The target is a transcriptional regulator from Segeticoccus rhizosphaerae.

Target sequence: MSAATEGLDSLIHAPARLRIMVTLAGIGADNTLSFARLQQLLDLTAGNRITHLRKLDEGGYVEMAKSRRRGSTETSVHITSAGQAAFDRYRHTLTELLGEA

Starting antibody Fv, numbered sequentially along the heavy (H:) and light (L:) chains: VH: DVQLQESGPSLVKPSQTLSLTCSVTGDSVTDYPWSWIRKFPGNRLEYMGYVTSEESAVYNPSLKSRISITRDTSKNQYYLDLNSVTTEDTATYYCANYGGRYWGQGTLVTVSA VL: DIVLTQSPATLSVTPGNSVSLSCRASQSIGKDLHWYQQKSHESPRLLIKYTSNSLSGIPSRFRGRGRGTRFRLSINSVETEDFGMYFCQQVYSDIFTFGGGTKLEIK

The predicted pose of the binder on its target:
């Protein structure tokens, strides 16, 4: 682990979670994606996608919401206010690390 | 199966630094932002701040000149340092993850001469 | 700073009856409000996230509702294990804040 990454939010700074956060921040907190649509957009492997979404949810950066308990397979996801703020800080830190062209 | 445990002194003298450790098991200290929260006599809860990386933390503005929250990935721990304490800092101190799902048992810290 | 005002400060109820606890925010926070329970000598327990999203294992008698500045936690048919403190928490701003709490006690 290099000193250059010590300022980056470790919940966001993982390949799969960064891709999830970029996608959800890009559509904004007022918009949601279904679990299936998010998987399609990111081409995530089946094995780890639920673990990453659960960590983001338990960490407070996204909210996973269900339409119904029984018979429902649809879970939707959106970025929270805290998640948007954390992503903005992450982006700022990363941009400074990479330097502006 | 995530567990948090606070450790540190139960008695601190005024003007000293209160230092607490939270030991994390079951998950990595890198898995979430990690918080310190305190409960004063009379049941008032105050959110003190949280740490997101080895070099980044966010603090309650009311504490910003006195507080430091840091973490150590190799020990899977994170820390609270509160400088220049007074009797008004007497409280039960909790470690918790930022999302609020996981909490330690709390440790009472009394500040008195 | 976002101030959360909880009312009533104390709520006395006979087991089997239903209650509703109030939390008011000083500004709109959308749905960004959590509810915690804290029993004597225990740490806070997260019951409900984002107004109405109950955590796994939380009894269905706990329900949250609200939006903007006004939020409520309902407990249908209160059980003896439900007595204790209840706190709301806003998770809208960068630094979270808590309400002053409602003590739920046996009548």
């Amino acid at each position: 682990m290099s000193a250059a990454t010590e300022g980056l939010d470790s919940l966001i700074h993982a390949p799969a979670r960064l891709r999830i956060m970029v996608t959800l921040a890009g559509i904004g907190a007022d918009n949601t994606l279904s679990f299936a649509r998010l998987q399609q957009l990111l081409d995530l492997t089946a094995g780890n996608r639920i673990t990453h979404l659960r960590k983001l949810d338990e960490g407070g950066y996204v909210e996973m919401a269900k339409s119904r308990r029984r018979g429902s397979t649809e879970t939707s996801v959106h970025i929270t206010s805290a998640g948007q703020a954390a992503f903005d800080r992450y982006r700022h830190t990363l941009t400074e690390l990479l330097g502006e062209a | 199966d995530v567990q948090l445990q606070e450790s540190g002194p139960s008695l601190v003298k005024p003007s000293q630094t209160l230092s607490l450790t939270c030991s994390v098991t079951g998950d990595s200290v890198t898995d979430y932002p990690w918080s310190w929260i305190r409960k004063f006599p009379g049941n008032r809860l105050e959110y003190m701040g949280y740490v997101t990386s080895e070099e980044s933390a966010v603090y309650n503005p009311s504490l910003k000149s006195r507080i430091s929250i840091t973490r150590d990935t190799s020990k899977n721990q994170y820390y609270l340092d509160l400088n220049s304490v007074t009797t008004e800092d007497t409280a039960t101190y909790y470690c918790a993850n930022y999302g609020g799902r996981y909490w330690g048992q709390g440790t009472l810290v009394t500040v008195s001469a | 700073d976002i101030v959360l005002t909880q009312s009533p400060a104390t709520l006395s109820v006979t087991p089997g009856n239903s209650v509703s606890l109030s939390c008011r925010a000083s500004q709109s926070i959308g749905k960004d409000l959590h509810w915690y329970q804290q029993k004597s000598h225990e740490s806070p327990r997260l019951l409900i996230k984002y107004t109405s999203n109950s955590l796994s294992g939380i009894p269905s008698r706990f329900r949250g509702r609200g939006r903007g500045t006004r939020f409520r936690l309902s407990i249908n048919s209160v059980e003896t294990e439900d007595f204790g403190m209840y706190f709301c928490q806003q998770v809208y701003s960068d630094i979270f804040t808590f309400g002053g709490g409602t003590k739920l006690e046996i009548k």

All structures and binding effects are computed predictions, not measurements.

## Mutant 1: H:S56R

The H:S56R mutant's affinity for the target is estimated to be close to that of the starting design, which serves as the template. H:S56, in CDR-H2, only grazes target G7, and the arginine finds no stable partner.

The binder does settle differently. H:D27 gains a salt bridge with target R54, and H:E54 comes against the similarly charged target D9. Meanwhile H:Y32 loses its hydrogen bond to target E58 and its contact with G59, and H:P33 leaves target Y61. These changes appear to offset one another, and the swap is not kept.

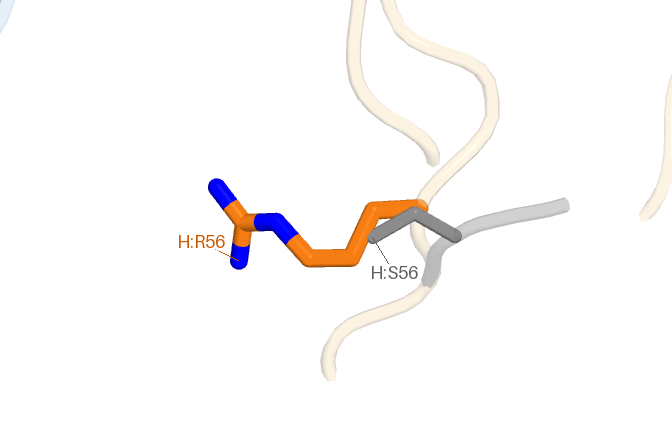
H:S56R with the old binder laid onto the new pose, old side chain gray and new one orange; target residues, blue in the close-ups, are too distant to be drawn here. The close-ups each come from a single predicted structure, whose polar contacts are dashed; the text follows the consensus of the predictions, so the two can differ.

## Mutant 2: L:K49P

As far as binding the target goes, L:K49P is predicted to be strongly detrimental. L:K49 is a framework residue just before CDR-L2 that forms a salt bridge with D57, on a target helix. The mutant cannot be placed reliably on the target, so its contacts are unknown. Proline removes the positive charge and also constrains the backbone, and either effect could contribute. The template keeps its lysine.

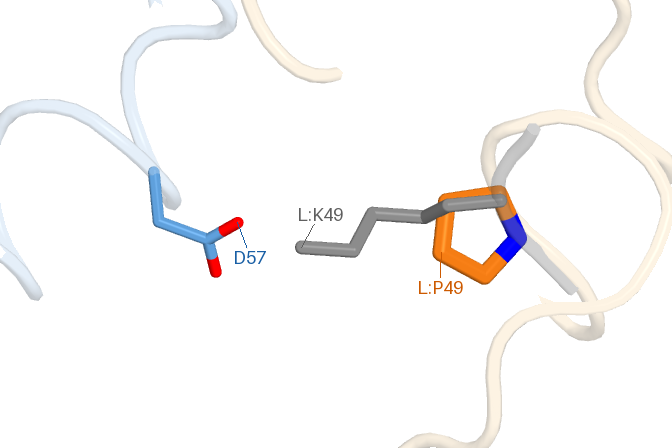
L:K49P laid onto the template's pose, with target D57.

## Mutant 3: H:D31Y

With H:D31Y, affinity for the target will probably decrease sharply. In the template, this CDR-H1 aspartate lies against target K55 and forms a salt bridge with it. No dependable binding arrangement emerges for the mutant. Tyrosine replaces a short, charged side chain with a bulky, neutral ring, which may fit poorly beside the lysine. The swap is discarded.

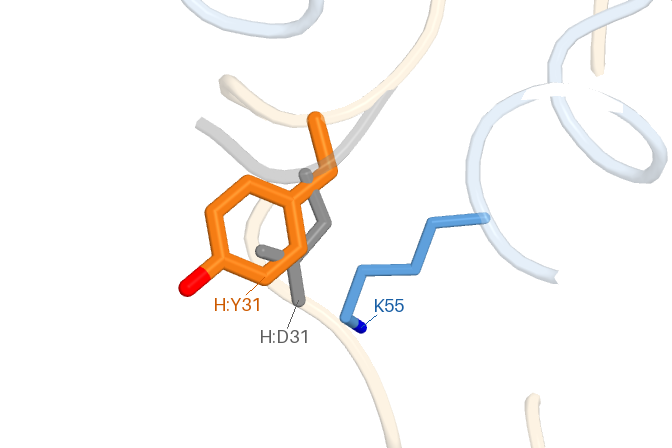
H:D31Y, with target K55.

## Mutant 4: H:P33R

H:P33R probably leaves the binder holding the target about as tightly as before. The CDR-H1 proline rests against Y61, on a target strand. Arginine preserves that contact, extends to target G59 and hydrogen-bonds to its backbone.

The binder also repositions. H:D31 gains a salt bridge with target R17, while H:S53 gains contact with target D9 and a backbone-to-backbone hydrogen bond with S10. However, H:Y32 loses its hydrogen bond to target E58 and its packing against E58 and G59. The new contacts seem to come at the neighbor's expense, and the template is unchanged.

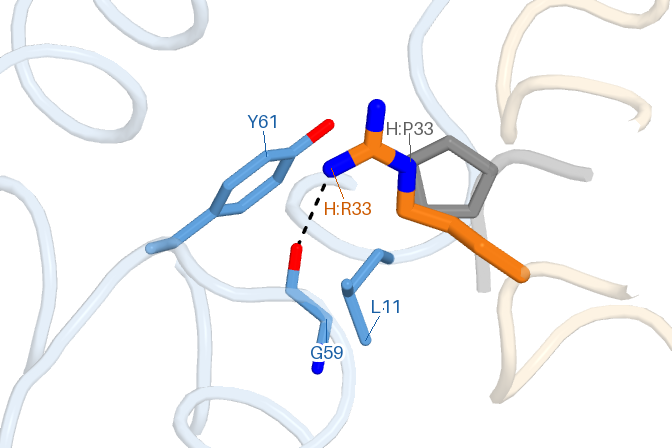
H:P33R, with target L11, G59 and Y61.

## Mutant 5: H:Y32F

The estimated affinity of the H:Y32F mutant is similar to the template's. In CDR-H1, the tyrosine ring lies across target K55, E58 and G59, and its hydroxyl hydrogen-bonds to E58. Phenylalanine retains the packing but cannot make that bond. Elsewhere, a backbone-to-backbone hydrogen bond between H:E55 and target E6 disappears. The hydroxyl appears to add little, perhaps because bonding to an exposed glutamate mostly replaces bonding to water. The tyrosine stays.

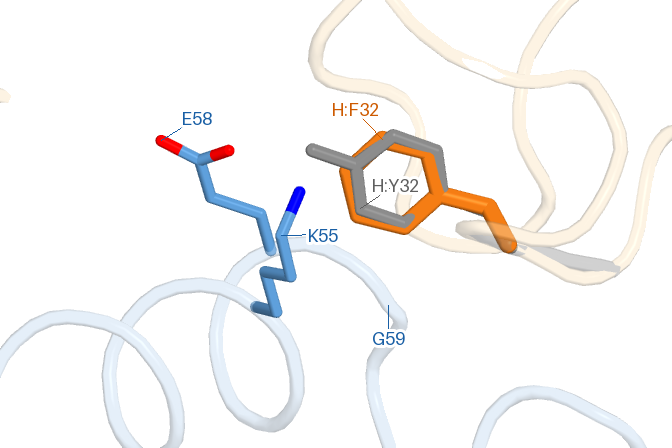
H:Y32F, with target K55, E58 and G59.

## Mutant 6: L:Y92K

For binding to the target, L:Y92K is predicted to be beneficial. This CDR-L3 position is at the edge of the interface, where tyrosine and lysine alike make only marginal contact with target S81. No other contact is gained or lost, so the contacts do not explain the improvement. The mutant becomes the new template.

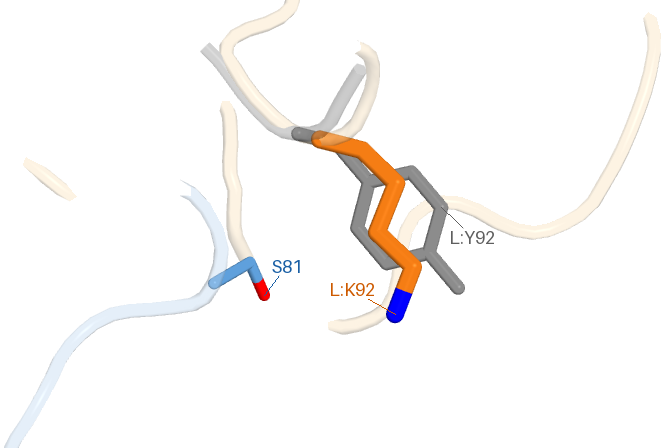
L:Y92K, with target S81.

## Mutant 7: H:D31N

After H:D31N, affinity for the target is expected to fall relative to the new template. Asparagine is nearly the same size as aspartate and still lies against target K55, but the salt bridge is gone and no hydrogen bond takes its place. This suggests that proximity to the lysine is not enough without a polar interaction. The swap is dropped.

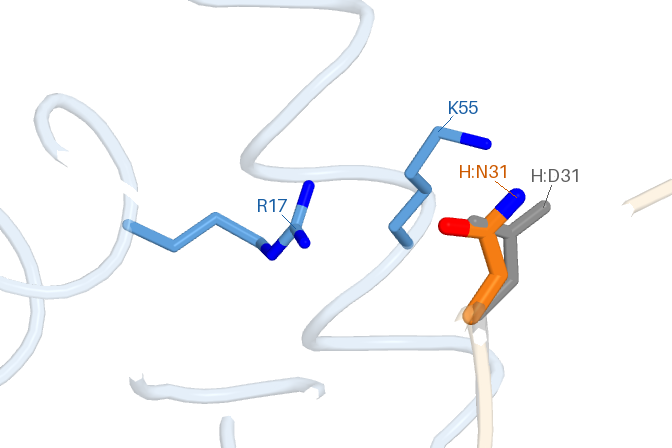
H:D31N, with target R17 and K55.

## Mutant 8: H:Y32V

H:Y32V probably leaves the binder attached far less tightly. The template's tyrosine covers target K55, E58 and G59 and hydrogen-bonds to E58, whereas the valine mutant's placement is too uncertain to assign contacts. Because phenylalanine is tolerated, the missing hydroxyl is an unlikely cause. More plausibly, short, branched valine cannot replace a flat ring over this part of the helix, where glycine leaves room for close approach. The template is retained.

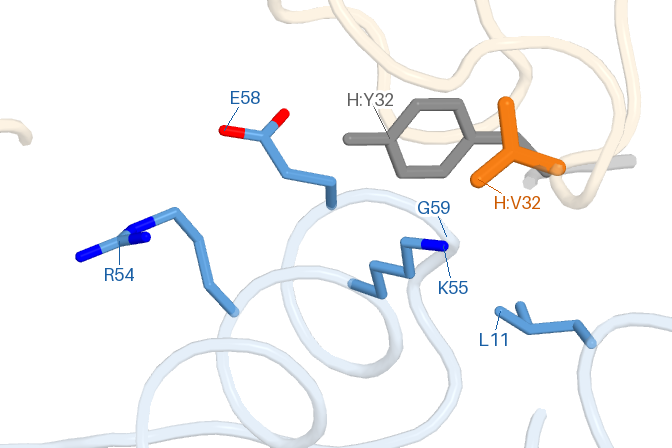
H:Y32V, with target L11, R54, K55, E58 and G59.

## Mutant 9: H:R101Y

The H:R101Y mutant's affinity is estimated to be higher than the template's. This CDR-H3 arginine forms a salt bridge with target E58 in the starting design, but in the current template it only brushes that residue. Tyrosine settles against E58 and hydrogen-bonds to target D57.

A rigid ring with a polar tip seems to use this acidic patch better than a flexible arginine that is hardly engaged, despite the loss of positive charge. The swap is carried forward alongside L:Y92K as the new template.

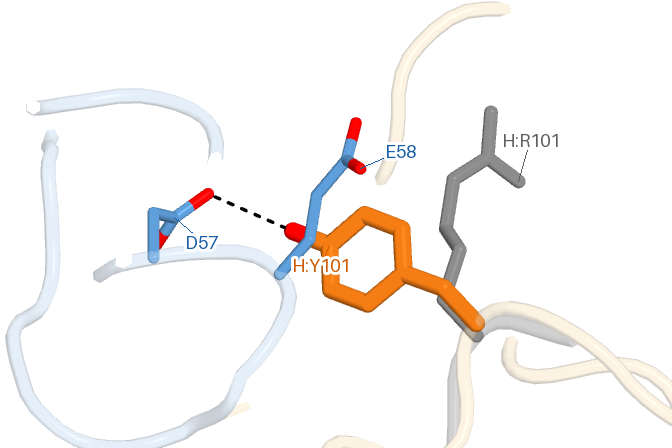
H:R101Y, with target D57 and E58.

## Mutant 10: H:D31S

In terms of predicted binding, H:D31S is neutral. Serine gives up the aspartate's packing and salt bridge with target K55, but forms a hydrogen bond to the same lysine. A negative charge is therefore apparently not essential here. Taken with the asparagine and tyrosine mutants, the result suggests that the position needs a compact side chain that makes a direct polar interaction with K55. The template keeps aspartate.

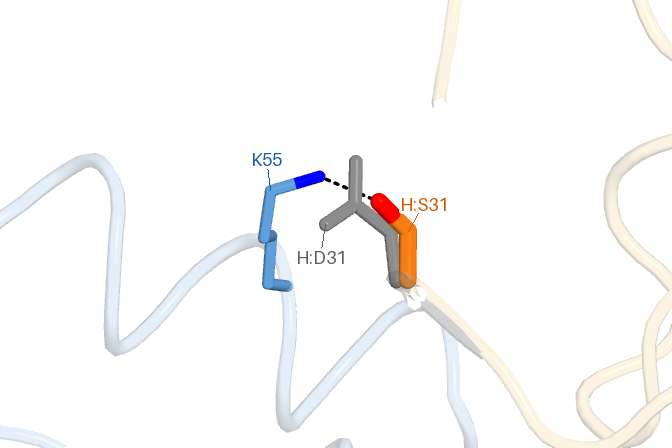
H:D31S, with target K55.

## Mutant 11: H:Y32F

When H:Y32F is made in the current template, affinity will probably stay put. Phenylalanine again covers target K55, E58 and G59 without the hydrogen bond to E58, and this time nothing else changes. Agreement across both backgrounds supports the inference that the ring matters more than the hydroxyl. The swap is not adopted.

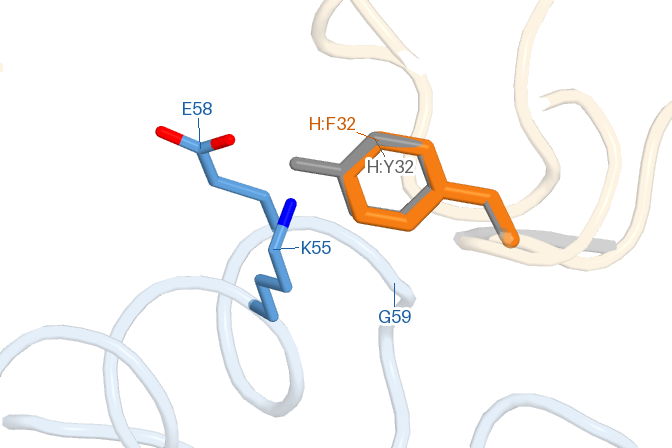
H:Y32F, with target K55, E58 and G59.

## Mutant 12: H:Y98W

H:Y98W probably leaves the binder gripping the target less tightly. In CDR-H3, tryptophan contacts target Y61 and A82 just as tyrosine does, and the losses lie elsewhere. H:Y50 loses its hydrogen bond to target R89, L:D94 its salt bridge with R89, and H:R71 its hydrogen bond to target S10. The larger ring may nudge the partners apart enough to break these polar links. The tyrosine is retained.

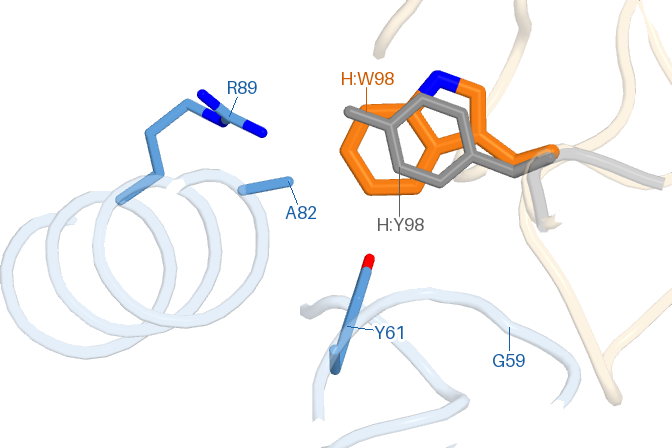
H:Y98W, with target G59, Y61, A82 and R89.

## Mutant 13: L:K49Y

The L:K49Y mutant's affinity is estimated to be far below the template's. The salt bridge with target D57 is lost, and the tyrosine instead hydrogen-bonds to the backbone of target M64, while L:N53 loses its own bond to that backbone. L:Y50 gains a hydrogen bond to the backbone of target G60, which evidently does not compensate.

Proline and tyrosine differ greatly in shape, yet both bring a large predicted loss. Removal of the charge paired with D57 is the simplest shared explanation. The lysine stays.

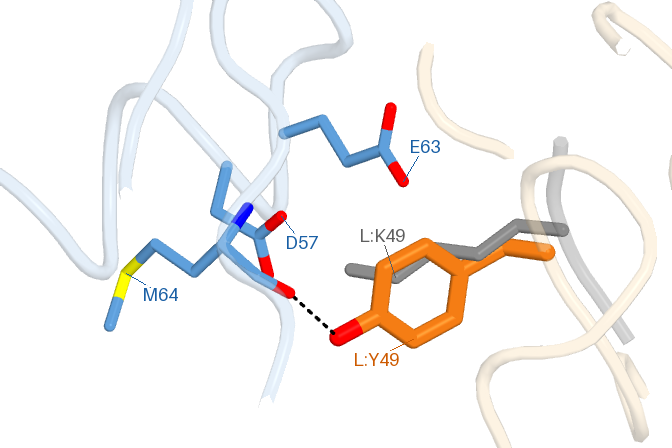
L:K49Y, with target D57, E63 and M64.

## Mutant 14: H:T30I

As far as target binding goes, H:T30I is computed to be neutral. This CDR-H1 residue hydrogen-bonds through its backbone to S10, in a target loop. Isoleucine preserves the bond and adds no contact. An interaction made by the main chain plausibly leaves some freedom in the side chain. The template is unchanged.

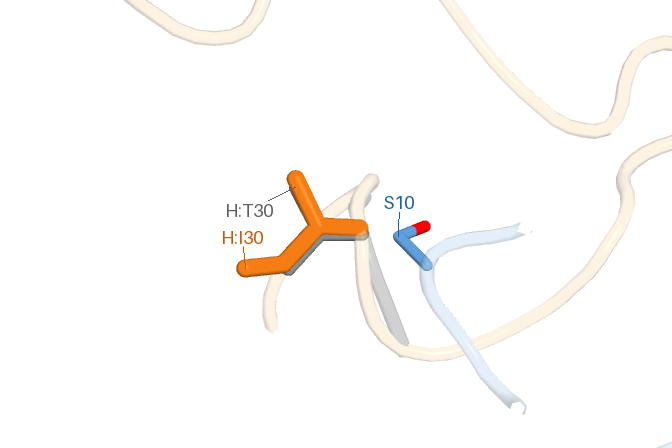
H:T30I, with target S10.

## Mutant 15: H:Y98H

With H:Y98H, affinity for the target is expected to hold steady. Histidine gives up the tyrosine's packing against target Y61 and A82 and hydrogen-bonds to the backbone of target G59. Backbone-to-backbone hydrogen bonds also form between H:G99 and target E58 and between H:T52 and target S10, and L:K31 gains a salt bridge with target E63.

The polar gains seem to balance the lost packing. Together with the tryptophan result, this suggests that the site accepts a smaller ring more readily than a larger one. The swap is not kept.

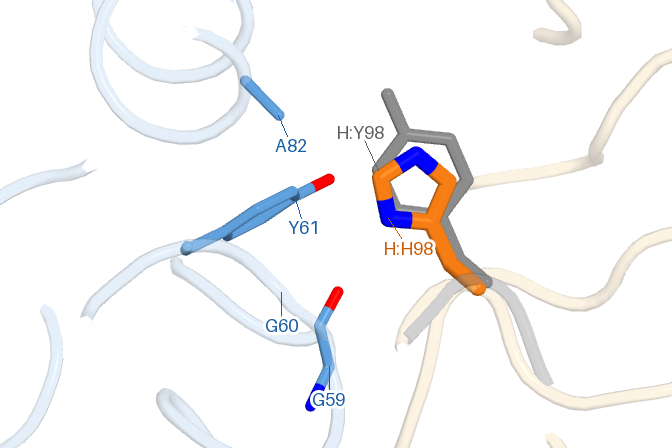
H:Y98H, with target G59, G60, Y61 and A82.

## Mutant 16: L:F96N

L:F96N probably leaves the binder holding the target about as tightly as the template does. The CDR-L3 phenylalanine only skims target A82, and asparagine makes no lasting contact. H:Y98 loses its contact with target Y61. In exchange, L:K31 gains a salt bridge with target E63 and a hydrogen bond to target H78, and H:T52 gains a backbone-to-backbone hydrogen bond with target S10. The phenylalanine appears to contribute little directly, and the indirect effects seem to cancel. The template stands.

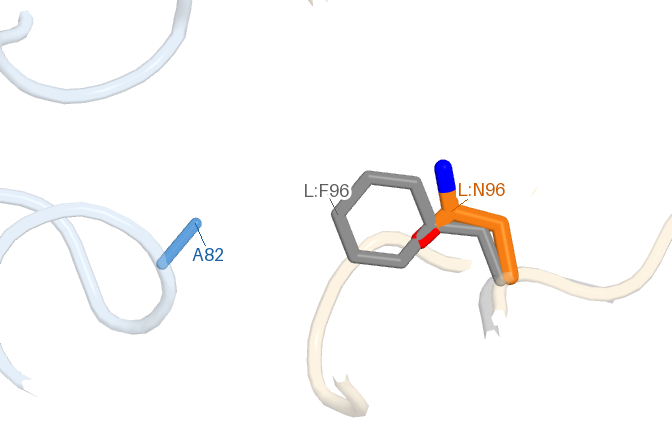
L:F96N, with target A82.

## Final design

The best design carries L:Y92K and H:R101Y. Its predicted binding is far stronger than the starting design's, and its interface is modelled with confidence.

Final sequence: VH: DVQLQESGPSLVKPSQTLSLTCSVTGDSVTDYPWSWIRKFPGNRLEYMGYVTSEESAVYNPSLKSRISITRDTSKNQYYLDLNSVTTEDTATYYCANYGGYYWGQGTLVTVSA VL: DIVLTQSPATLSVTPGNSVSLSCRASQSIGKDLHWYQQKSHESPRLLIKYTSNSLSGIPSRFRGRGRGTRFRLSINSVETEDFGMYFCQQVKSDIFTFGGGTKLEIK

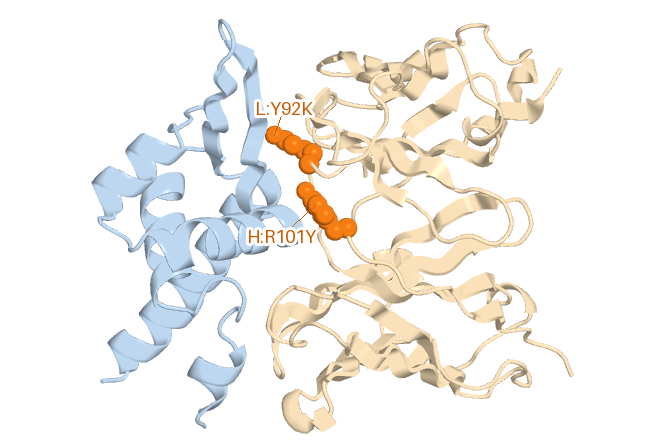
The whole final complex, with the target pale blue, the binder pale orange and the side chains that differ from the start as orange spheres.

## What the predictions favor

The predictions center on the target's helical stretch from K55 to G59. They favor lysine at L:49 to pair with D57, an aromatic ring at H:32 over K55, E58 and G59, and aspartate or serine at H:31 to bond with K55. Tyrosine is preferred to arginine at H:101, where it engages both D57 and E58. Beside target Y61 and A82, H:98 accepts tyrosine or histidine. Lysine is favored over tyrosine at L:92, for reasons the contacts do not reveal.

The modelled interface also includes H:D27 with target K55, H:N97 and H:Y102 with E58, H:Y50 and L:D94 with R89, and H:R71 with S10, although no swap tests these residues directly. The swaps at H:30, H:33, H:56 and L:96 are tolerated without predicted benefit.

The predictions argue against proline or tyrosine at L:49, valine at H:32, tyrosine or asparagine at H:31, and tryptophan at H:98. New contacts seem to offer little when they displace established ones.